The starting design is an antibody Fv that sits against the DUF1659 domain-containing protein of Phascolarctobacterium, using both its heavy chain (HC) and its light chain (LC). All structures and binding effects here are predicted from modelled interfaces, not measured.

Target sequence: MTINQQLIKRSLVINVEDGVNADGSTRTKSRTYSEIKEDSQVDKLFEAGNALAGLMANNMVNIMLNDRSELVEE

Starting design: VH: QVQLVQSGAEVKKPGASVKVSCKASGYTSTDDDTHWVRQAPGQGLEWMGRIWPSSGATKYAPRLQDRVTMTRDTSTSTVYMELSSLRSEDTAVYYCARESEQSGILAYWGQGTTVTVSS VL: DVVMTQSPLSLPVTLGQPASISCKSSQSLLLGDVLHLLNWFQQRPGQSPRRLIYEVSNRDSGVPDRFSGSGSGTDFTLKISRVEAEDVGVYYCMQYMQIPLTFGQGTRLEIK

Predicted starting complex, target first:
């Protein structure tokens, strides 16, 4: 019995600074771009994330990939 | 459900300024980017600029940057667009529109504010 | 500025028939080989614009499945498989690859 992992959904998540909380700590917010192709390359995703963050006028915190996979029997 | 409610119609003379408000209501983030888009009678849509309400940062269309100012009042979840040195060609419906978390450019639109510039 | 060119600018259609609207950009809207920064909007007579489709092909909530978007690079298409009376209005494509954000000229869809 062979169990495979099949990627079924990929989202690119951009986290940016979004002001300052009352205690002085940095507040952040997320932007999610869904429907990323499953075969996309991570270096291209990183390039896209940086470019998208540049359009937001706020400092980028990080770029994340949110993947959902199904476990299927061969 | 997010609703964006804009201030009422305005009639102005050339050379004056107009300030249009846009207030978010309903359940959603109140600090998301707000854009302003205008539409002259019988014409298409023109993007004017955007404001990040949390920081107050702005970016304006280069063609308007000398005359447009966008501000916010975080205590009332309201953003404002002010256009100065009005001309007859500034006669338009002015819309605010907000981003949403999911790829959200111009996801929600206000009802529009008619600004008429006439002598 | 990125120039967005729509065709046709006027689109009379018989009820129940398909409609197709072309949108072309003066430069590629593909970001990082992964995303196209192209949205479609509908403006019914007397109403505010409404986003129909984001990122080329993703329908917004509440948008009927008779609307579909496709395309890549610089060439994009909005299709309505069967036009209904409520589809009358002006349709705009918009790029958000760079500032200023720019719209196509609009395509006025009418029932003939």
């Amino acid at each position: 019995m062979t169990i495979n992992q099949q990627l079924i959904k990929r989202s690119l998540v951009i986290n940016v600074e979004d002001g300052v909380n009352a205690d002085g700590s940095t507040r952040t917010k997320s932007r999610t771009y869904s429907e990323i192709k499953e075969d996309s390359q991570v270096d291209k995703l990183f390039e896209a994330g940086n470019a998208l963050a540049g359009l937001m006028a706020n400092n980028m915190v990080n770029i994340m990939l949110n993947d959902r996979s199904e476990l299927v029997e061969e | 459900q997010v609703q964006l409610v804009q201030s009422g119609a305005e009639v102005k003379k050339p050379g004056a300024s107009v300030k249009v408000s846009c207030k978010a209501s309903g359940y959603t983030s109140t600090d998301d980017d707000t854009h302003w888009v205008r539409q002259a009678p019988g014409q298409g849509l023109e993007w004017m600029g955007r404001i990040w309400p949390s920081s107050g940062a702005t970016k304006y269309a280069p063609r308007l940057q000398d005359r447009v100012t966008m501000t916010r009042d975080t205590s009332t979840s309201t953003v404002y667009m002010e256009l100065s040195s009005l001309r007859s060609e500034d006669t338009a419906v002015y819309y605010c529109a907000r981003e949403s978390e999911q790829s959200g450019i111009l996801a929600y639109w206000g009802q529009g504010t008619t600004v008429t510039v006439s002598s | 500025d990125v120039v967005m060119t729509q065709s046709p600018l006027s689109l009379p259609v018989t009820l129940g028939q398909p409609a197709s609207i072309s949108c072309k950009s003066s430069q590629s809207l593909l970001l990082g080989d992964v995303l196209h920064l192209l949205n479609w909007f509908q403006q019914r007579p007397g109403q505010s614009p409404r986003r129909l489709i984001y990122e080329v092909s993703n329908r917004d909530s509440g948008v009927p499945d008779r609307f579909s978007g496709s395309g890549s690079g610089t060439d994009f298409t909005l299709k309505i498989s069967r036009v209904e009376a409520e589809d009358v209005g002006v349709y705009y494509c918009m790029q958000y690859m760079q500032i200023p954000l720019t719209f196509g000229q609009g395509t006025r869809l009418e029932i003939k």

Numbering is sequential along each chain, and residues without an HC or LC label belong to the target. The HC side is largely polar: HC Asp31 forms a salt bridge with Arg27, while HC Asp32 and HC Glu99 pair with Arg31. HC Trp52 rests on Met56 and Ala57, and the CDR-H3 backbone hydrogen-bonds to that of Thr32. On the LC side, CDR-L1 lays aliphatic side chains against the helical residues Leu45, Ala48, Ala51 and Leu52, and CDR-L2 meets Tyr33 and Glu35. Each trial is compared with the baseline, the best design so far.

## Trial 1

HC W52L + HC S55H is disfavored by the calculation. HC Trp52 covers Met56 and Ala57 and hydrogen-bonds to the Met56 backbone, whereas HC Ser55 has no stable contact. Losing the broad indole ring may be costly, but the variant cannot be placed reliably, so its contacts are unknown.

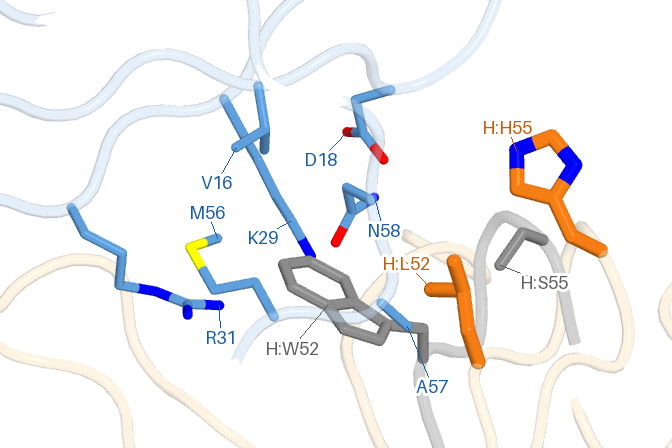
HC W52L + HC S55H near Asp18, Met56 and Ala57, with old side chains gray, new ones orange and target residues blue. Only one of the repeated predictions is pictured each time, with dashes for its possible hydrogen bonds; the text counts only contacts that most of the models share.

## Trial 2

HC D33S + HC R50K gives a poorer predicted binder. In the baseline, HC Asp33 only grazes Lys29 and Arg31, as HC Arg50 does Leu55. No dependable binding geometry emerges for the variant. Removing a negative charge beside basic target residues is one possible cause.

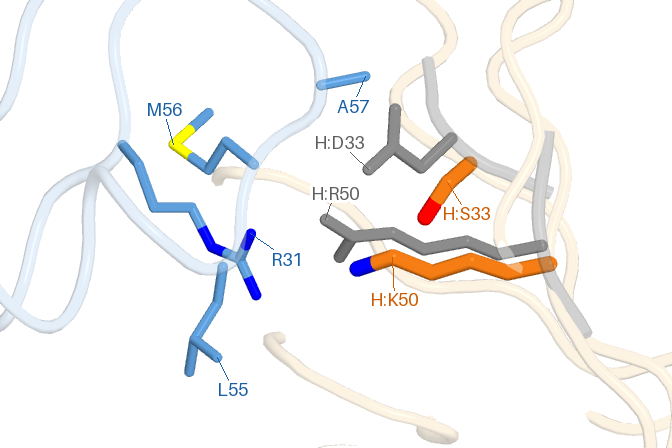
HC D33S + HC R50K with Arg31, Leu55 and Met56.

## Trial 3

HC K59R + LC L37Y is predicted to be deleterious. HC Lys59 has no lasting contact, while LC Leu37 lies against Leu52. A bulkier, more polar tyrosine may fit poorly there, although the modelled complex is too uncertain to show it.

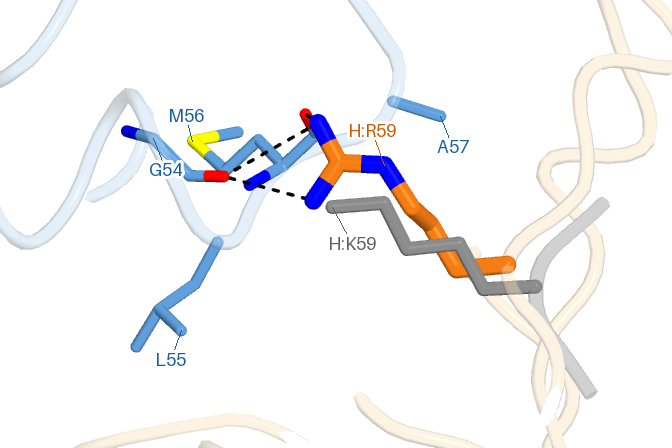
HC K59R with Gly54, Leu55, Met56 and Ala57.

## Trial 4

The calculation disfavors LC L31W + LC G32E. LC Leu31 nestles among Ala48, Ala51 and Leu52, and LC Gly32 skims Lys44 and Ala48. Enlarging both could crowd the helix, but the variant has no trustworthy placement against which to check this.

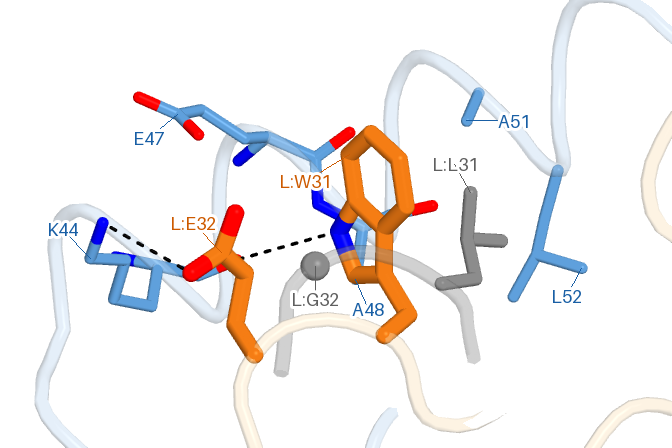
LC L31W + LC G32E with Lys44, Glu47, Ala48, Ala51 and Leu52.

## Trial 5

HC S103N + LC M97I is predicted to be beneficial, and both edits enter the baseline. HC Asn103 keeps serine's backbone hydrogen bond with Thr32 and adds bonds to Ser34, including its backbone. The longer amide side chain, both donor and acceptor, plausibly suits this polar edge. LC residue 97 only brushes Leu55 before and after, though its contribution cannot be separated.

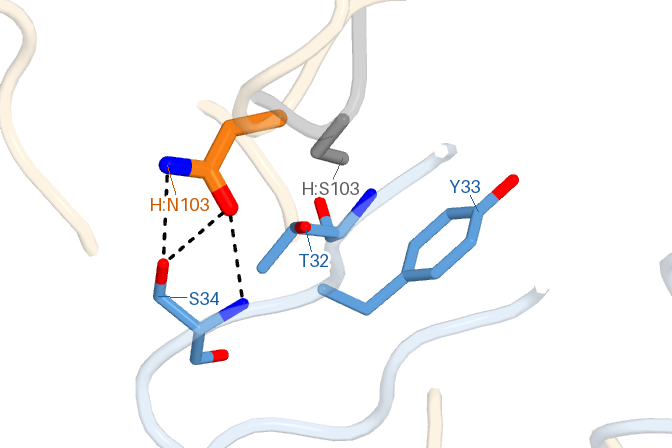
HC S103N with Thr32, Tyr33 and Ser34.

## Trial 6

HC N103H + HC I105P yields a poorer predicted binder. HC His103 loses asparagine's hydrogen bonds to Thr32 and Ser34, although a backbone bond appears between HC Asp31 and Lys29. HC residue 105 has no persistent contact in either form. The histidine ring may fit badly, or proline may reshape the loop.

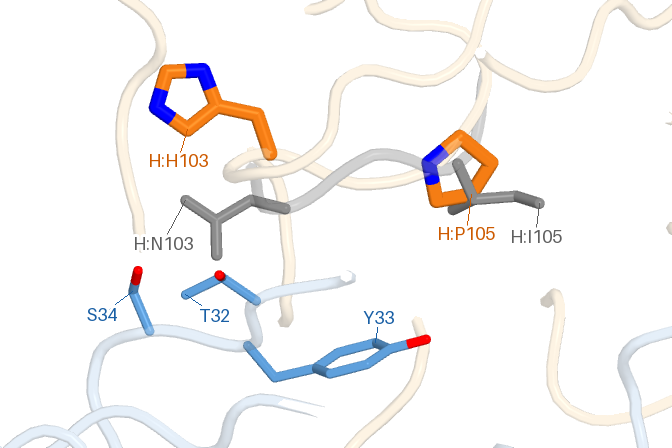
HC N103H + HC I105P with Thr32, Tyr33 and Ser34.

## Trial 7

LC V34M + LC N58L + LC Y96L is disfavored by the calculation. LC Met34 keeps valine's contact with Leu45 and trades Lys44 for Ile36 and Ser40, while the other edited positions keep their partners. Despite gains elsewhere, CDR-H3 loses hydrogen bonds to the Thr32 and Ser34 backbones, suggesting that LC edits can disturb how the HC sits.

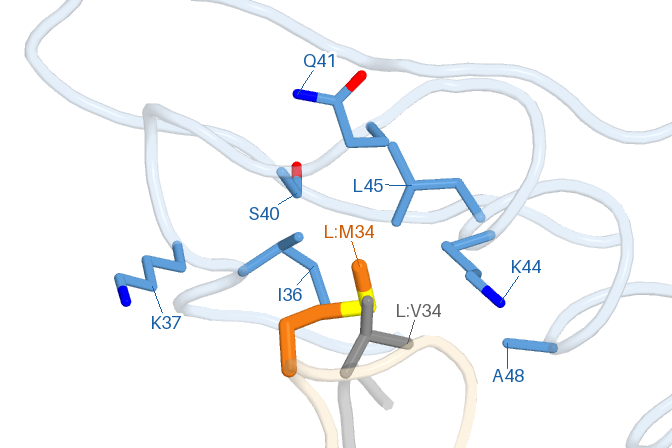
LC V34M with Ile36, Ser40, Lys44 and Leu45.

## Trial 8

HC E99M + LC Y54R is predicted to be deleterious. HC Met99 still touches Arg31 but, being uncharged, cannot keep glutamate's salt bridge. LC residue 54 stays peripheral. The pairing of HC Asp33 with Lys29 also disappears, so weaker charge complementarity is a reasonable explanation.

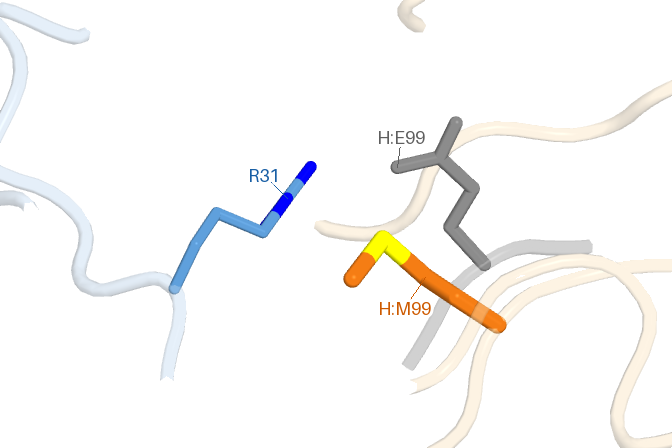
HC E99M with Arg31.

## Trial 9

HC W52L + LC L35Y makes a much poorer predicted binder. The edits alter separate hydrophobic contacts, HC Trp52 on Met56 and Ala57, and LC Leu35 on Tyr33 and Ile36. As with the earlier HC Leu52 variant, no reliable arrangement is found, but neither trial isolates that edit.

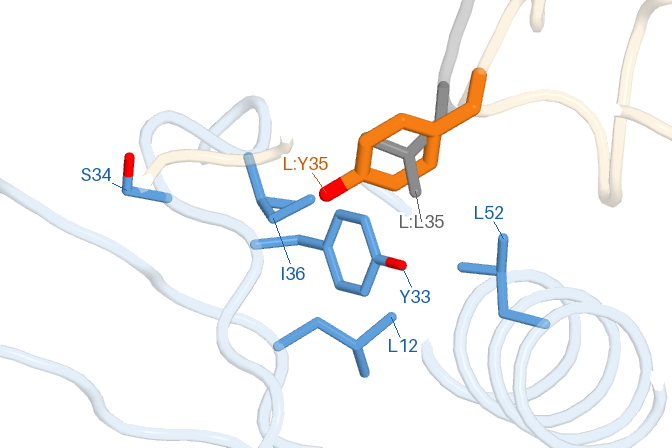
LC L35Y with Leu12, Tyr33, Ile36 and Leu52.

## Trial 10

The calculation disfavors HC R50V + HC Q102L. HC Val50 gives up arginine's faint contact with Leu55, and HC Leu102 lies against Thr32 as glutamine does. These small differences do not explain the result.

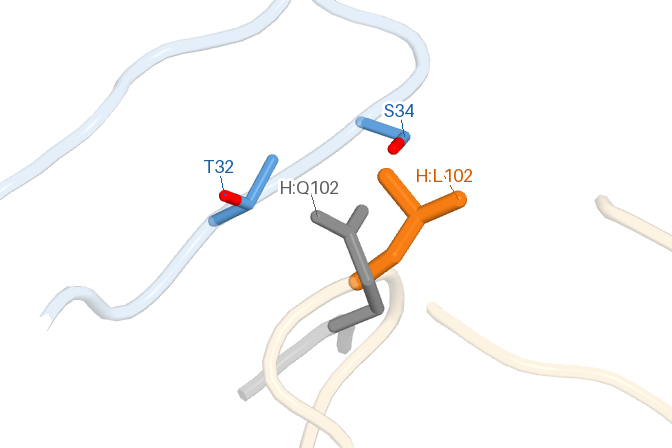
HC Q102L with Thr32 and Ser34.

## Trial 11

LC D33Y + LC L35D is predicted to be strongly deleterious. Tyrosine cannot reproduce the salt bridge from LC Asp33 to Lys44, and aspartate puts a charge where LC Leu35 meets Tyr33 and Ile36. Burying an unpaired carboxylate is generally costly and may matter here, though the variant's position on the target is unresolved.

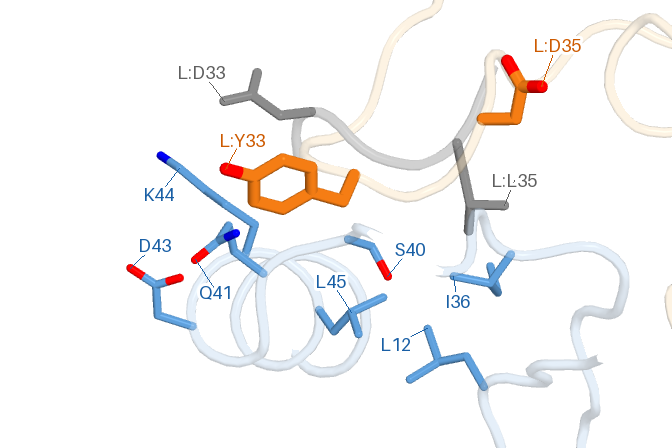
LC D33Y + LC L35D laid onto the baseline's pose, with Ile36, Lys44 and Leu45.

## Trial 12

LC G32S + LC L37A is favored by the calculation and becomes the baseline. LC Ser32 settles against Glu47 and Ala48, where glycine hardly reaches the helix, while LC Ala37 loses leucine's contact with Leu52. The HC contacts shift too: HC Asp33 loses its salt bridges, and HC Arg50 gains a bond to the Leu55 backbone. Serine may fill a small gap, but its effect is not isolated.

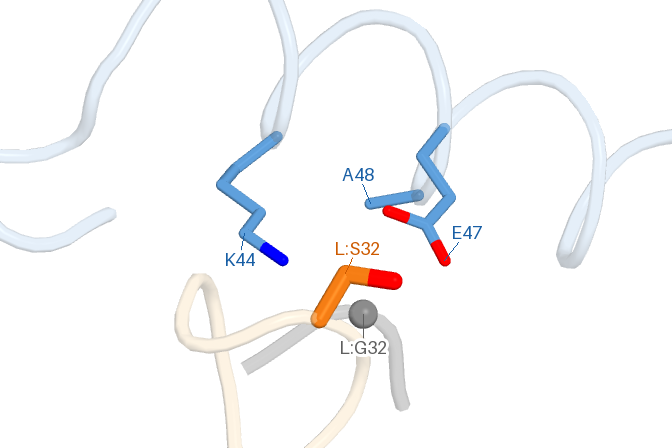
LC G32S with Lys44, Glu47 and Ala48.

## Trial 13

HC Q102D + LC H36D + LC A37L gives a better predicted binder, and all three edits are carried forward. LC Asp36 forms a salt bridge with Lys37, where histidine has no steady partner, and the restored LC Leu37 regains Leu52. HC Asp102 drops glutamine's contact with Thr32, while HC Asp33 again pairs with Lys29 and Arg31. Charge matching and recovered packing may both contribute.

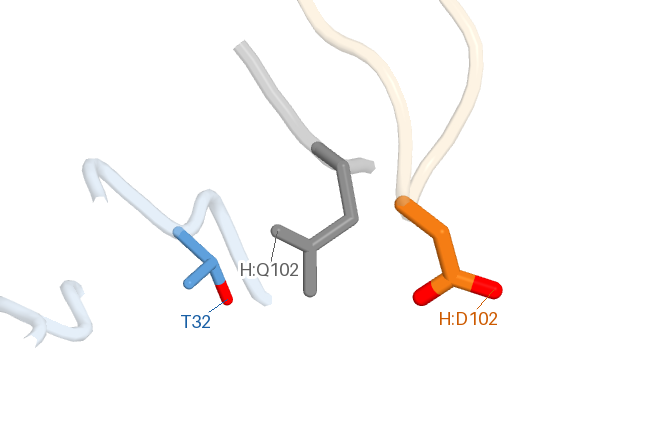
HC Q102D with Thr32.

## Trial 14

HC D32Y + HC S100D + LC S32Y is strongly disfavored by the calculation. HC Tyr32 loses aspartate's salt bridges to Lys29 and Arg31, and HC Asp100, like serine, scarcely reaches Arg31. LC Tyr32 adds Lys44 to the existing helix contacts. A nearby acid apparently cannot replace a well-positioned one.

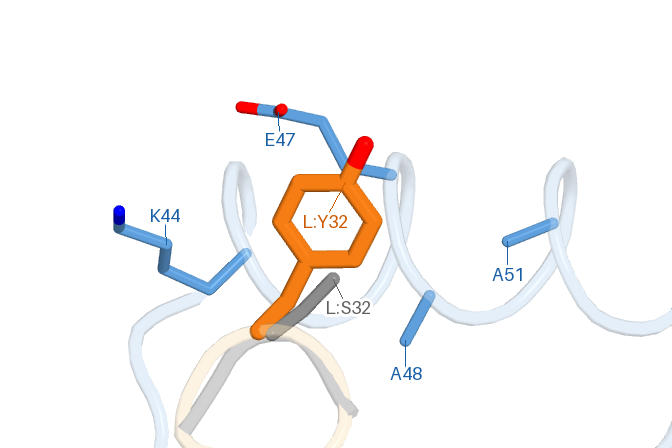
LC S32Y with Lys44, Glu47, Ala48 and Ala51.

## Trial 15

With HC W52Y + LC Y96S, the design is a much poorer predicted binder. HC Tyr52 retains Ala57 and Asn58 but leaves Met56, and it hydrogen-bonds to Asp18 while HC Ser54 loses that bond. LC residue 96 remains marginal at Leu55. Tyrosine may cover this patch less well than tryptophan, although removing the LC ring could also matter.

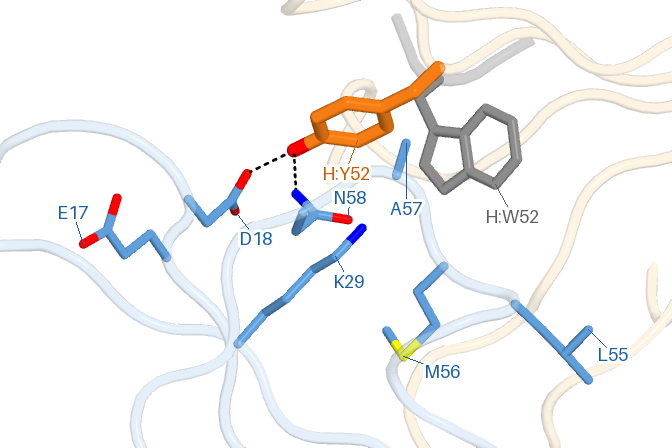
HC W52Y with Asp18, Met56, Ala57 and Asn58.

## Trial 16

HC S54H + LC E55K + LC N58R is predicted to be highly deleterious. HC His54 hydrogen-bonds to Arg27 instead of Asp18. LC Lys55 keeps the bond to the Ser34 backbone but loses Tyr33 and Glu35, while LC Arg58 turns a hydrogen bond with Glu35 into a salt bridge. HC Arg50 also ends up close to the like-charged Arg31. That repulsion and the lost contacts may outweigh the new pairing.

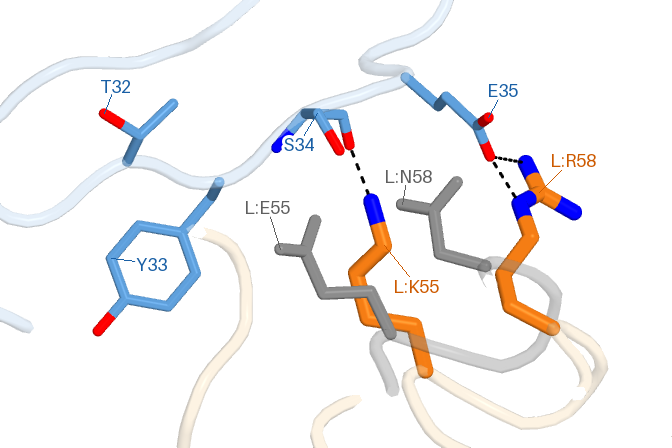
LC E55K + LC N58R with Tyr33, Ser34 and Glu35.

## Trial 17

The calculation strongly disfavors LC S32L + LC L35I. Locally, little changes: LC Leu32 still meets Glu47 and Ala48, and LC Ile35 adds Glu35 to Tyr33 and Ile36. Across the interface, however, HC Asp32 loses its salt bridges and HC Thr30 leaves Arg27. The altered side-chain shapes may shift the whole Fv.

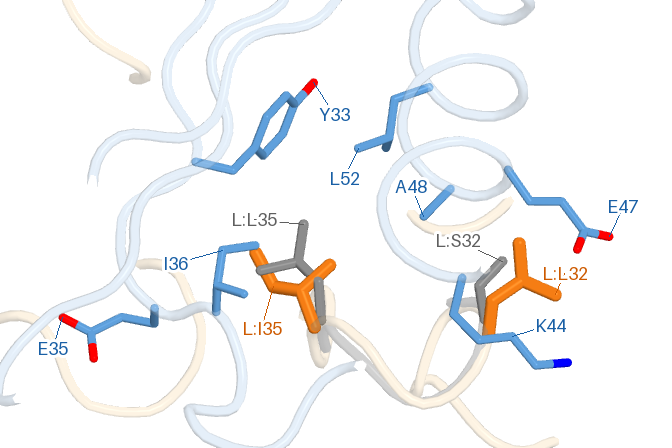
LC S32L + LC L35I with Tyr33, Ile36, Glu47 and Ala48.

## Trial 18

LC S32L + LC D36H + LC L37F produces a far poorer predicted binder. The edits remove the acid that pairs with Lys37 and enlarge the residues facing Glu47, Ala48 and Leu52. Lost attraction and crowding are plausible causes, but the variant's contacts cannot be assigned with confidence.

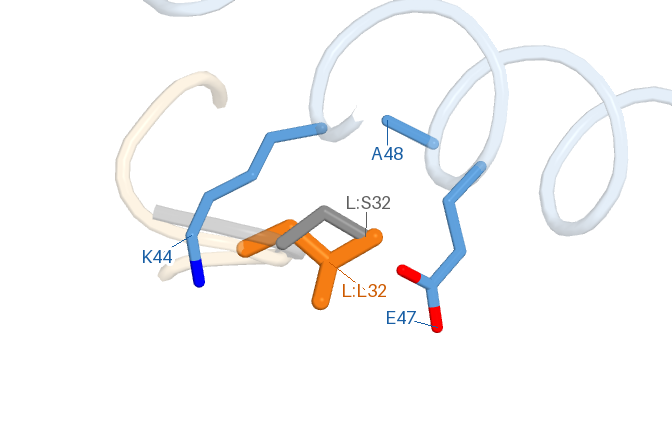
LC S32L with Lys44, Glu47 and Ala48.

## The final design and what the target wants

The best design is that of trial 13, which differs from the start by HC Q102D + HC S103N + LC G32S + LC H36D + LC M97I. It is a much better predicted binder than the starting design, and its interface is modelled with moderate confidence.

Final design: VH: QVQLVQSGAEVKKPGASVKVSCKASGYTSTDDDTHWVRQAPGQGLEWMGRIWPSSGATKYAPRLQDRVTMTRDTSTSTVYMELSSLRSEDTAVYYCARESEDNGILAYWGQGTTVTVSS VL: DVVMTQSPLSLPVTLGQPASISCKSSQSLLLSDVLDLLNWFQQRPGQSPRRLIYEVSNRDSGVPDRFSGSGSGTDFTLKISRVEAEDVGVYYCMQYIQIPLTFGQGTRLEIK

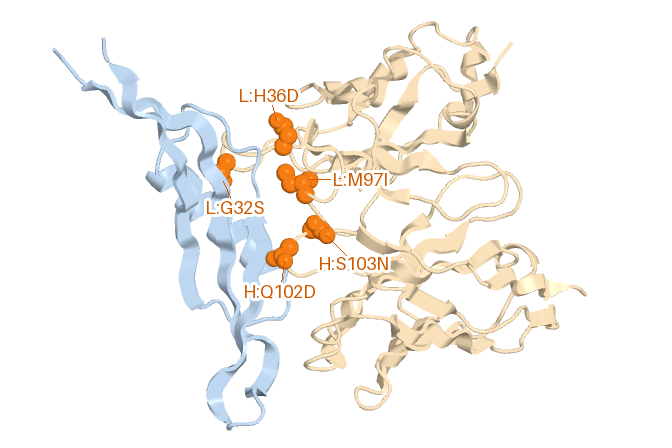
The final complex, with the target pale blue, the binder pale orange and side chains that differ from the start as orange spheres.

Because every trial combines edits, preferences at single positions are inferences. The predictions favor acids placed directly against the target's basic residues: HC Asp32 and HC Asp33 at Lys29 and Arg31, HC Glu99 at Arg31, and LC Asp36 at Lys37. They also favor HC Trp52 over Met56 and Ala57, with the small HC Ser54 bonding to Asp18.

Along the helix and the neighboring Tyr33 and Ile36, the calculation prefers moderately sized aliphatic residues, namely LC Leu31, LC Val34, LC Leu35 and LC Leu37, alongside a small LC Ser32. Alanine is also tolerated at LC position 37. Around Ser34 and Glu35, the preferred partners are hydrogen-bonding ones, LC Glu55 and LC Asn58. HC Asn103 bonds to this edge when introduced, but is not among the final design's main contacts.

The predictions argue against removing the paired acids, shrinking HC Trp52, replacing LC Leu35, or putting large side chains at LC position 32 and aromatic rings at LC positions 31 and 37. Above all, they favor a close CDR-L1 fit that leaves the HC salt bridges intact.